# Editing a nanobody against a Caldilineaceae STAS/SEC14 domain-containing protein

The surface this nanobody covers is mostly helical, a mix of charged and hydrophobic side chains bordered by a loop near the end of the chain. It belongs to the target, a STAS/SEC14 domain-containing protein from a Caldilineaceae bacterium.

Target sequence: MTTIQLQAEVSLADLLQGVQHLDSSSLEQFADEVMLLRAKRRAPSLSTAETDLLREINQGLPESTRLRFRDLKGKRDAATLTPAEHEELLAIIEQVEMRDVERLQALTKLAAIRNVSVRQLMHQLGLLPKHHE

Starting nanobody: QVQLQESGGGLVQAGDSLRLSCTTSGSISSSALIGWFRQAPGEEREFGASITRRGYTLYADSVKGRFTISRDNAKNTVYLQMNSLKAEDTAVYYCAAISSFLSYSNQLELYWGQGTQVTVSS

Predicted starting complex, target first:
């Protein structure tokens, strides 16, 4: 197999257009690596352990799961859930809980390494949104 | 919306036990992961323990073995049993709901109660 190396300027717009064609698992992997690169630039002396923890902290639920969760919550609020949708909503709630536990565990480990509180670390990593009413 | 109300704080002697309660209200998605944080005088709020709706627990090393978190879902109440209390456990103890929402960054949100004072004298 022959490989040709080409040098080209790539704009941010070109990159964003290109990533639109990734399948769901590849897109999630790409997002995780971008978040890792950003964290490494903010703290260039990161160890392998810190890098792995940052990856775990930044890994969210798949977009399709988040959208389905929002849809099912809307149906619950409107009292239009079917029994099957109620079961599906409960399963997604369990996924959200387990992911949040995994992220919190990684945050406690990284906070100990950096000698900061979990809340300080969440602020440093940009994980604290504006308050939700 | 999520509301959290702590109770059970007070003044105790070193070696005593104390049980804190956190009663929650709000939607199922808002109350999935409940935790206890504490803030000693002059310090930041520090994670102590958390529990999911299904009962999975996580403890900070500083409290492991002495504190037990538990949950009664029928009463929407999370308990923190604190044993063998020490002067360094003196703090305001905050209940928090810890939840992610669907967002661009998959952010975590913290919803706090008012806090309850625990004072441990020697």
């Amino acid at each position: 197999m022959t490989t040709i190396q080409l040098q080209a300027e790539v704009s941010l717009a070109d990159l964003l257009q290109g990533v639109q064609h990734l399948d769901s698992s590849s897109l999630e992997q790409f997002a995780d690596e971008v978040m890792l690169l950003r964290a490494k630039r903010r703290a260039p002396s990161l160890s392998t352990a810190e890098t792995d923890l940052l990856r775990e902290i930044n890994q969210g639920l798949p977009e399709s799961t988040r959208l389905r969760f929002r849809d099912l919550k809307g149906k619950r609020d409107a009292a239009t859930l079917t029994p099957a949708e109620h079961e599906e909503l409960l399963a997604i709630i369990e996924q959200v809980e387990m992911r949040d536990v995994e992220r919190l565990q990684a945050l406690t480990k990284l906070a100990a390494i950096r000698n900061v509180s979990v809340r300080q670390l969440m602020h440093q990593l940009g994980l604290l949104p504006k308050h939700h009413e | 919306q999520v509301q959290l109300q702590e109770s059970g704080g007070g003044l105790v002697q070193a070696g005593d036990s104390l049980r804190l309660s956190c009663t929650t209200s709000g939607s199922i998605s808002s109350s999935a992961l409940i935790g206890w944080f504490r803030q000693a005088p002059g310090e930041e709020r520090e994670f102590g323990a958390s529990i999911t709706r299904r009962g999975y627990t996580l403890y900070a090393d500083s409290v492991k073995g002495r504190f037990t978190i538990s949950r009664d879902n029928a009463k929407n109440t999370v308990y923190l049993q604190m044993n063998s209390l020490k002067a360094e456990d003196t703090a305001v103890y905050y209940c928090a709901a810890i939840s992610s929402f669907l967002s661009y960054s998959n952010q975590l949100e913290l919803y706090w109660g008012q806090g309850t004072q625990v004072t441990v004298s020697s």

All structures and outcomes here come from computation, with nothing measured by experiment. Every edit is to the binder, whose variable loops are CDR1, CDR2 and CDR3. Numbering is sequential along each chain and follows no antibody scheme.

## Round 1: Leu102 to Val and Leu108 to Asp

Problem: In CDR3, Leu102 touches target Arg66. Leu108 lies against target Asp100, Arg103 and Met122 and shares a backbone hydrogen bond with target Leu127. Do Leu102 to Val and Leu108 to Asp weaken the predicted interaction?

Solution: Yes, greatly, so the starting design stays. The variant cannot be placed reliably, leaving its contacts unknown. Burying a carboxylate beside target Asp100 is a plausible cause, but neither edit is tested alone.

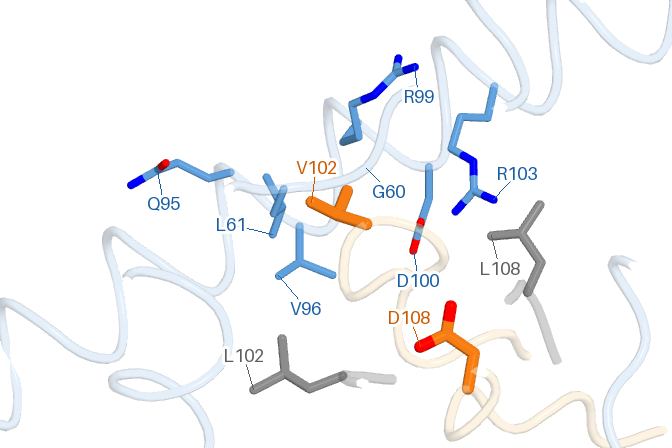
Leu108 to Asp and Leu102 to Val, laid onto the earlier pose, with old side chains gray, new ones orange and target residues, including Asp100 and Arg103, blue. Throughout, dashed lines are the polar contacts of just the one model drawn; the text follows the consensus of the predictions, so the two can differ.

## Round 2: Leu110 to Phe

Problem: CDR3's Leu110 rests on target Met122. Will the target be bound less tightly after Leu110 to Phe?

Solution: No, about as tightly in the prediction, and the edit is dropped. The ring also meets target Met122, apparently replacing one hydrophobic contact with another.

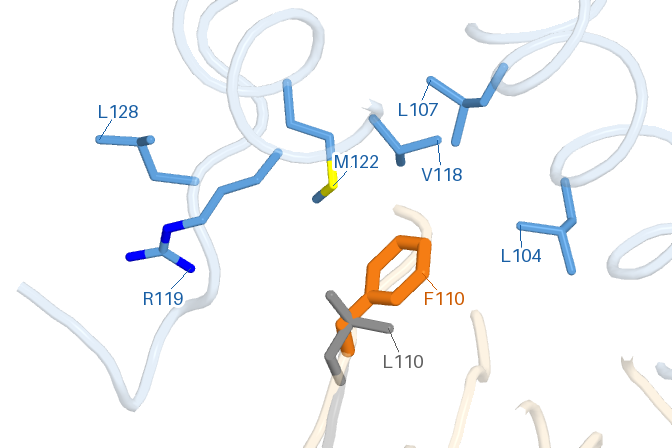
Leu110 to Phe, with target Leu104, Val118 and Met122.

## Round 3: Ser105 to Arg and Leu110 to Val

Problem: In CDR3, Ser105 has no lasting partner, while Leu110 touches target Met122. Is predicted binding better after Ser105 to Arg and Leu110 to Val, or not?

Solution: Far better, yes, and both edits carry forward. Binder Arg105 finds no lasting partner either, but Val110 reaches target Leu104 as well as Met122. Elsewhere, binder Phe37 meets target Thr108, binder Ser50 meets target Val101, and binder Arg53 forms a salt bridge with target Glu97. The smaller valine may let the surfaces settle together, though the credit belongs to the pair.

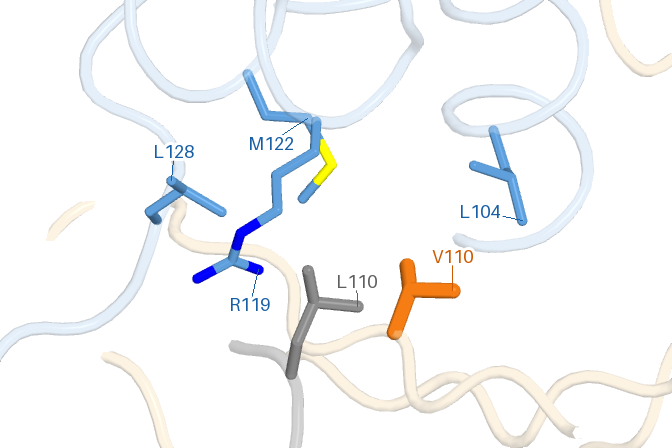
Leu110 to Val, with target Leu104 and Met122.

## Round 4: Tyr56 to Arg

Problem: CDR2's Tyr56 lies against target Glu94 and Met98. Should Tyr56 to Arg be avoided?

Solution: No, it boosts predicted binding and is kept. Arginine touches the same two residues, while CDR3 loses some contacts. A positive charge probably suits this acidic stretch of helix, although no new salt bridge appears.

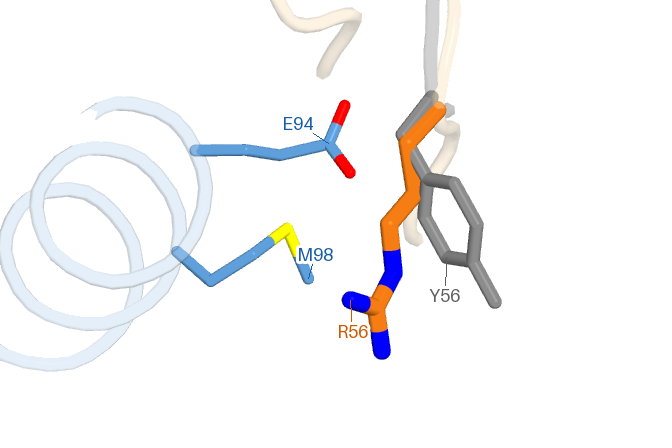
Tyr56 to Arg, with target Glu94 and Met98.

## Round 5: Gln107 to Thr and Val110 to Asp

Problem: In CDR3, Gln107 touches target Pro129, and Val110 covers target Leu104 and Met122. How should a variant with Gln107 to Thr and Val110 to Asp rank against the best design so far?

Solution: Far below it in predicted binding, so both edits are discarded. No dependable arrangement of the complex emerges. Forcing aspartate to shed water against hydrophobic residues is a likely cost, though the threonine may contribute.

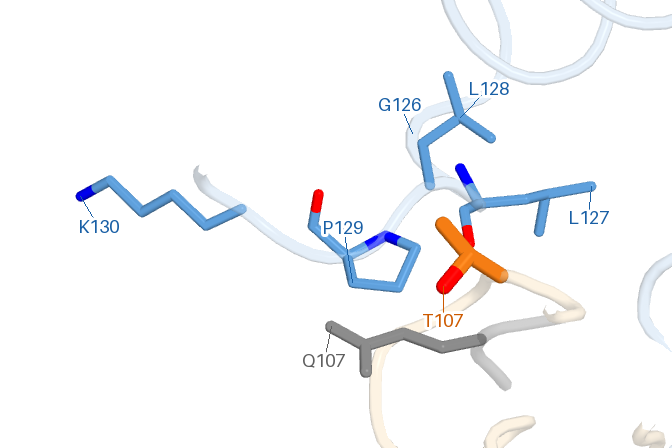
Gln107 to Thr, laid onto the earlier pose, with target Leu127, Leu128 and Pro129.

## Round 6: Ser100 to Arg

Problem: CDR3's Ser100 grazes target Val96 and Asp100. Claim: Ser100 to Arg makes a better binder than the best design so far. Agree or disagree?

Solution: Disagree; predicted binding is about equal, and serine stays. Arginine contacts both residues and forms a salt bridge with target Asp100, but it also approaches target Arg103. Attraction and repulsion may cancel.

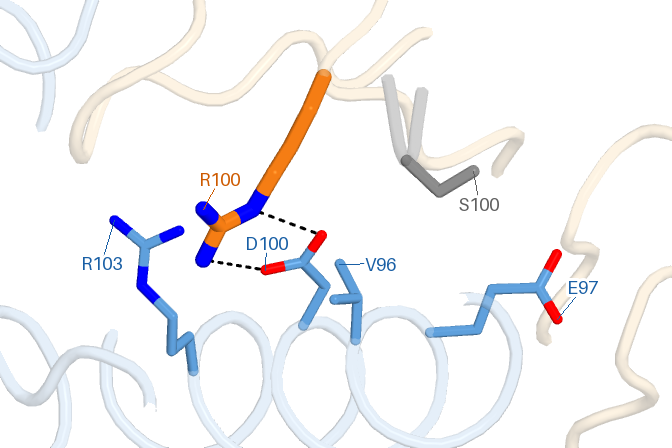
Ser100 to Arg, with target Val96, Asp100 and Arg103.

## Round 7: Arg53 to Trp and Tyr104 to Gly

Problem: CDR2's Arg53 leans on target Glu97 and uses its own backbone to hydrogen-bond to it. CDR3's Tyr104 makes no consistent contact. Do Arg53 to Trp and Tyr104 to Gly weaken the interaction?

Solution: Yes, the predicted interaction weakens, and neither is kept. Tryptophan only brushes target Glu97, without the hydrogen bond. That could explain the loss, but glycine may also loosen CDR3.

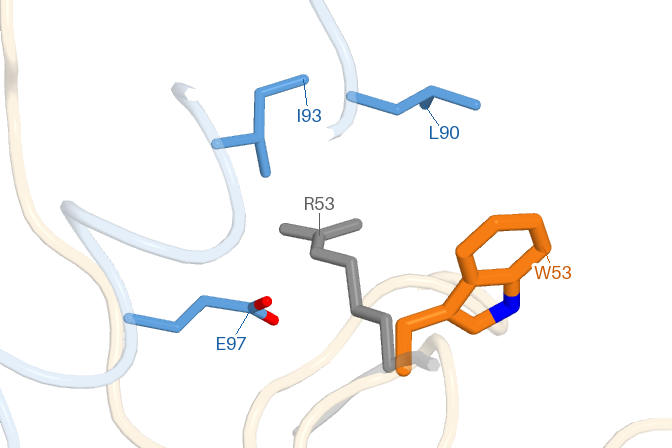
Arg53 to Trp, with target Leu90, Ile93 and Glu97.

## Round 8: Ile98 to Thr and Gln107 to Tyr

Problem: In CDR3, Ile98 touches target Asp100 and Leu104, and Gln107 touches target Pro129. Will the target be bound less tightly after Ile98 to Thr and Gln107 to Tyr?

Solution: No, computed binding is about the same, and the pair is set aside. Threonine keeps only target Leu104, while tyrosine spreads over target Leu127, Leu128 and Pro129. One edit's loss may offset the other's gain.

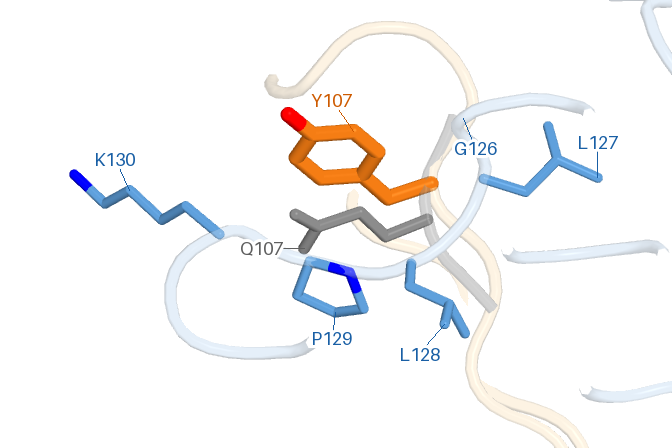
Gln107 to Tyr, with target Leu127, Leu128 and Pro129.

## Round 9: Arg54 to Gly

Problem: CDR2's Arg54 forms salt bridges with target Glu87 and Glu94 and touches target Leu90. Is binding better after Arg54 to Gly, or not?

Solution: Not better; predicted binding is essentially unchanged, and arginine stays. Glycine merely skims target Glu94. The salt bridges seem to add little, perhaps because water competes for the charges.

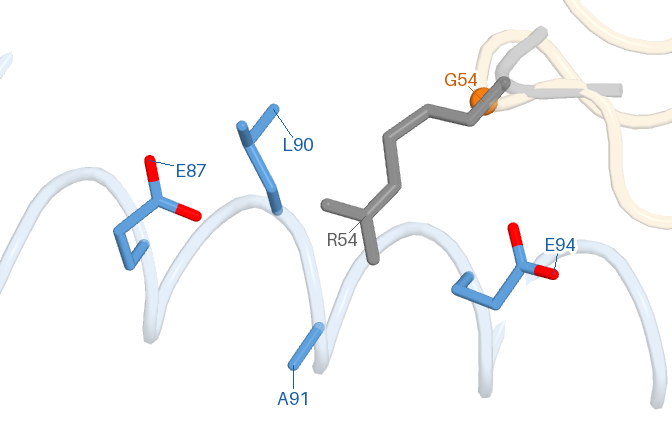
Arg54 to Gly, with target Glu87, Leu90 and Glu94.

## Round 10: Ile98 to Leu

Problem: CDR3's Ile98 sits against target Asp100 and Leu104. Should Ile98 to Leu be avoided?

Solution: Not necessarily; it is predicted to be neutral, though it is not adopted. Leucine keeps both contacts, suggesting that either shape fits.

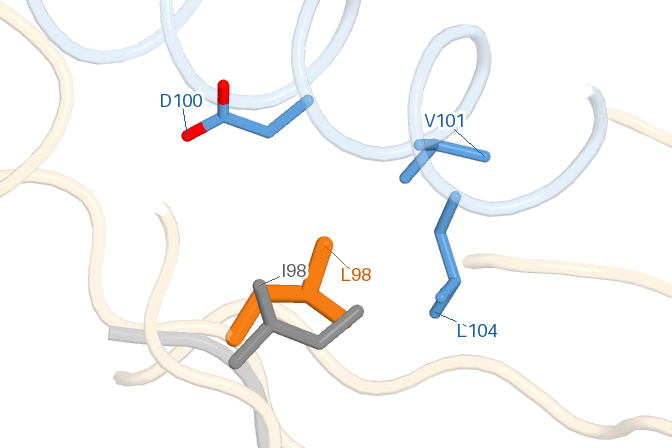
Ile98 to Leu, with target Asp100, Val101 and Leu104.

## Round 11: Arg54 to Leu

Problem: Binder Arg54 pairs with target Glu87 and Glu94 and lies on target Leu90. How should Arg54 to Leu rank against the best design so far?

Solution: Level with it in predicted binding, so arginine remains. Leucine holds on to target Leu90 alone, and again the salt bridges look dispensable.

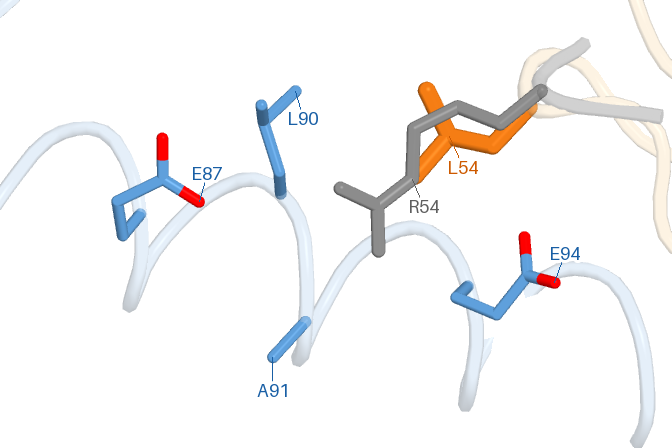
Arg54 to Leu, with target Glu87, Leu90 and Glu94.

## Round 12: Arg53 to Trp and Asn106 to Gly

Problem: Binder Arg53 hydrogen-bonds to target Glu97, and CDR3's Asn106 bonds to target Arg103 through both backbone and side chain. Claim: Arg53 to Trp with Asn106 to Gly binds better than the best design so far. Agree or disagree?

Solution: Disagree; it is predicted to bind far worse and is rejected. Tryptophan has no stable contact, glycine hardly reaches target Arg103, and binder Thr52 loses its hydrogen bond to target Glu94. The drop exceeds that of round 7, hinting that the asparagine matters, though its edit is not isolated.

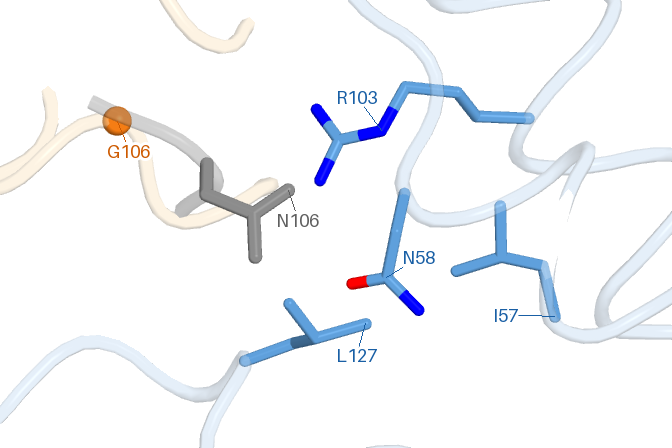
Asn106 to Gly, with target Asn58, Arg103 and Leu127.

## Round 13: Arg54 to Glu

Problem: Binder Arg54 still engages target Glu87, Leu90 and Glu94. Does Arg54 to Glu weaken the interaction?

Solution: Yes, the computed interaction weakens sharply, and the edit is dropped. Glutamate makes only glancing contact with target Leu90 and Glu94. Since glycine and leucine are tolerated here, repulsion from the target's glutamates is a likelier cause than the missing salt bridges.

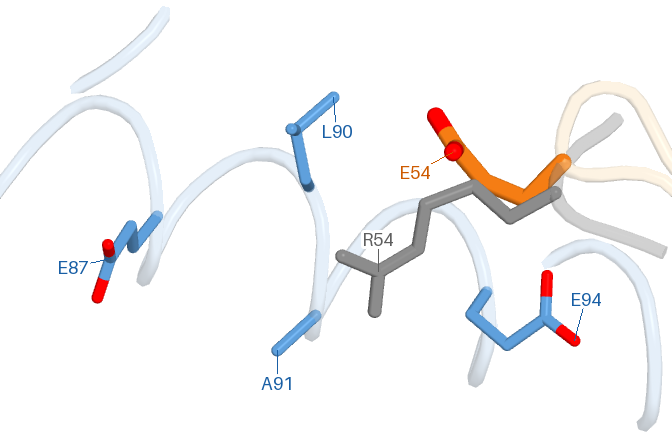
Arg54 to Glu, with target Glu87, Leu90 and Glu94.

## Round 14: Leu33 to Thr

Problem: CDR1's Leu33 rests against target Glu97 and Val101. Will the target be bound less tightly after Leu33 to Thr?

Solution: No, more tightly in the prediction, and the edit carries forward. Threonine hydrogen-bonds to target Glu97, while binder Ile98 picks up the contact with target Val101. A hydroxyl probably suits the carboxylate better than a hydrocarbon does.

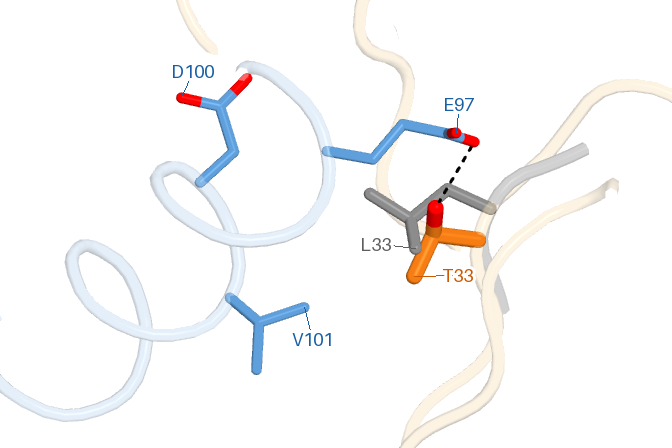
Leu33 to Thr, with target Glu97, Asp100 and Val101.

## Round 15: Thr33 to Leu and Val110 to Glu

Problem: Binder Thr33 bonds to target Glu97, and binder Val110 covers target Leu104 and Met122. Is binding better after Thr33 to Leu and Val110 to Glu, or not?

Solution: Not. Predicted binding is far worse, and neither edit stays. Leucine regains its old contacts at the expense of the hydrogen bond. Glutamate forms a salt bridge and a backbone hydrogen bond with target Arg119, yet still lies on the hydrophobic pair. Undoing round 14 probably explains part of the loss, and burying a charge may explain the rest.

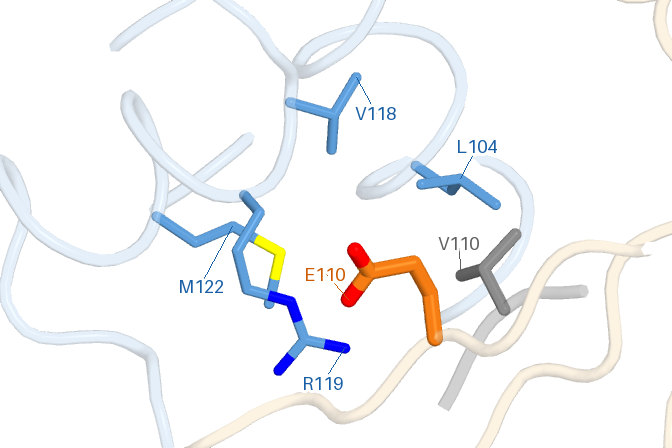
Val110 to Glu, with target Leu104, Arg119 and Met122.

## Round 16: Glu109 to Asn

Problem: CDR3's Glu109 touches target Pro129. Should Glu109 to Asn be avoided?

Solution: Not necessarily; the prediction is neutral, and glutamate stays. Asparagine touches the same proline, so this contact seems not to need a charge.

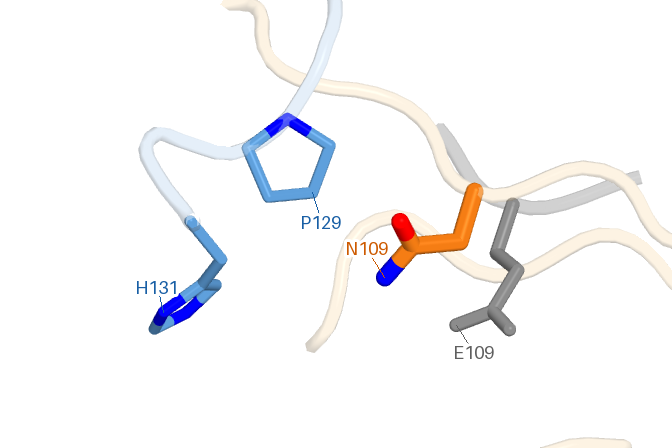
Glu109 to Asn, with target Pro129 and His131.

## Round 17: Ser31 to Asn

Problem: CDR1's Ser31 has no regular partner on the target. How should Ser31 to Asn rank against the best design so far?

Solution: Level with it in computed binding, and the edit is not kept. Asparagine only just reaches target Glu97, probably too lightly to matter.

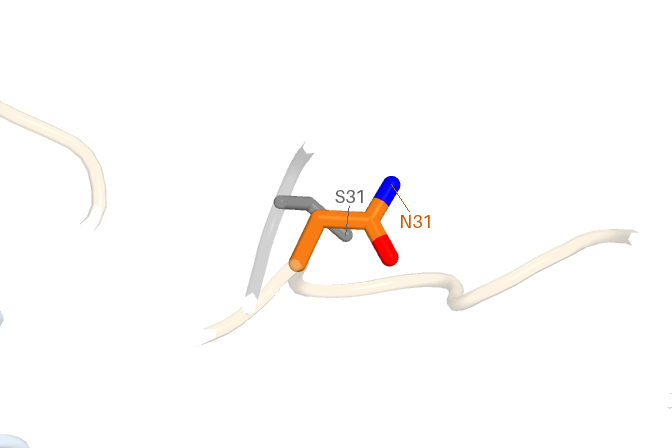
Ser31 to Asn, with no target residue close enough to draw.

## Round 18: Thr52 to Arg

Problem: CDR2's Thr52 nestles among target Glu94, Glu97 and Met98, hydrogen-bonding to the first. Claim: Thr52 to Arg makes a better binder than the best design so far. Agree or disagree?

Solution: Disagree; it is predicted to bind far worse, and threonine stays. Arginine touches only target Glu97, to which binder Thr33 and Arg53 both lose their hydrogen bonds. A new salt bridge from binder Arg56 to target Glu94 does not compensate. The long side chain probably crowds a snug site despite its complementary charge.

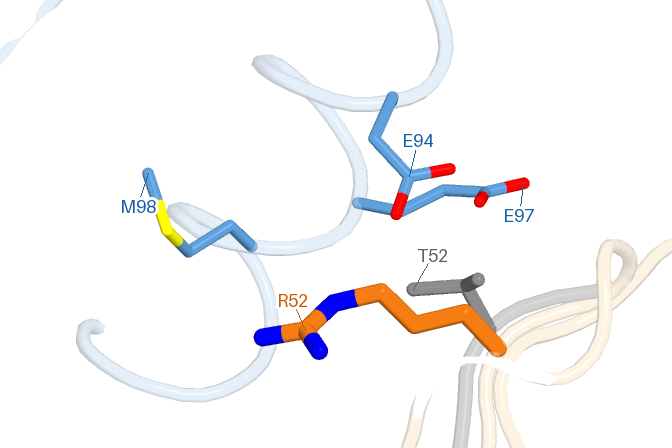
Thr52 to Arg, with target Glu94, Glu97 and Met98.

## The resulting design

The overall best is the round 14 design, carrying Leu33 to Thr, Tyr56 to Arg, Ser105 to Arg and Leu110 to Val. It is predicted to bind far better than the start, and its interface is modelled with confidence.

Final nanobody: QVQLQESGGGLVQAGDSLRLSCTTSGSISSSATIGWFRQAPGEEREFGASITRRGRTLYADSVKGRFTISRDNAKNTVYLQMNSLKAEDTAVYYCAAISSFLSYRNQLEVYWGQGTQVTVSS

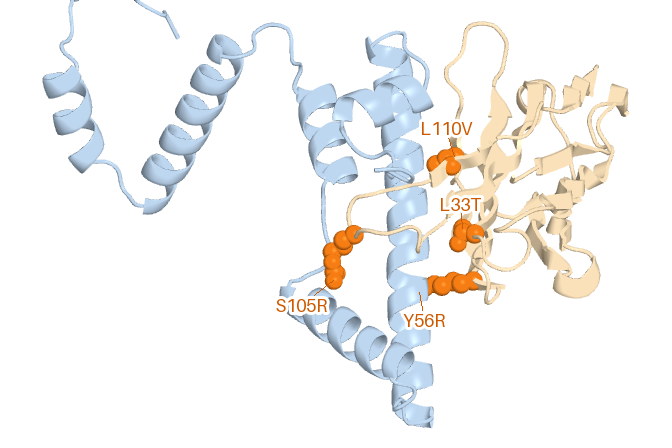
The whole final complex, with the target pale blue, the binder pale orange and side chains that differ from the start as orange spheres.

## What this target wants from a binder

Along the target's acidic stretch from Glu87 to Glu97, the predictions favor small hydrogen-bonding side chains at binder positions 33 and 52 and arginine at 56. Paired edits also support keeping binder Arg53. Binder position 54 accepts arginine, glycine or leucine.

Over target Leu104, Met122 and the nearby loop, they favor hydrophobic side chains at binder positions 108 and 110, leucine and valine in the best design, with binder Asn106 bonding to target Arg103. These preferences rest mostly on paired edits. Binder position 98 takes isoleucine or leucine, and the unedited framework residues Phe37, Phe47 and Trp112 add aromatic contacts along the target helix.

The predictions argue against glutamate at binder position 54, bulky arginine at 52 and, less certainly, acidic residues at 108 or 110. They do not reward a salt bridge for its own sake: a side chain's size and its other neighbors seem to count at least as much.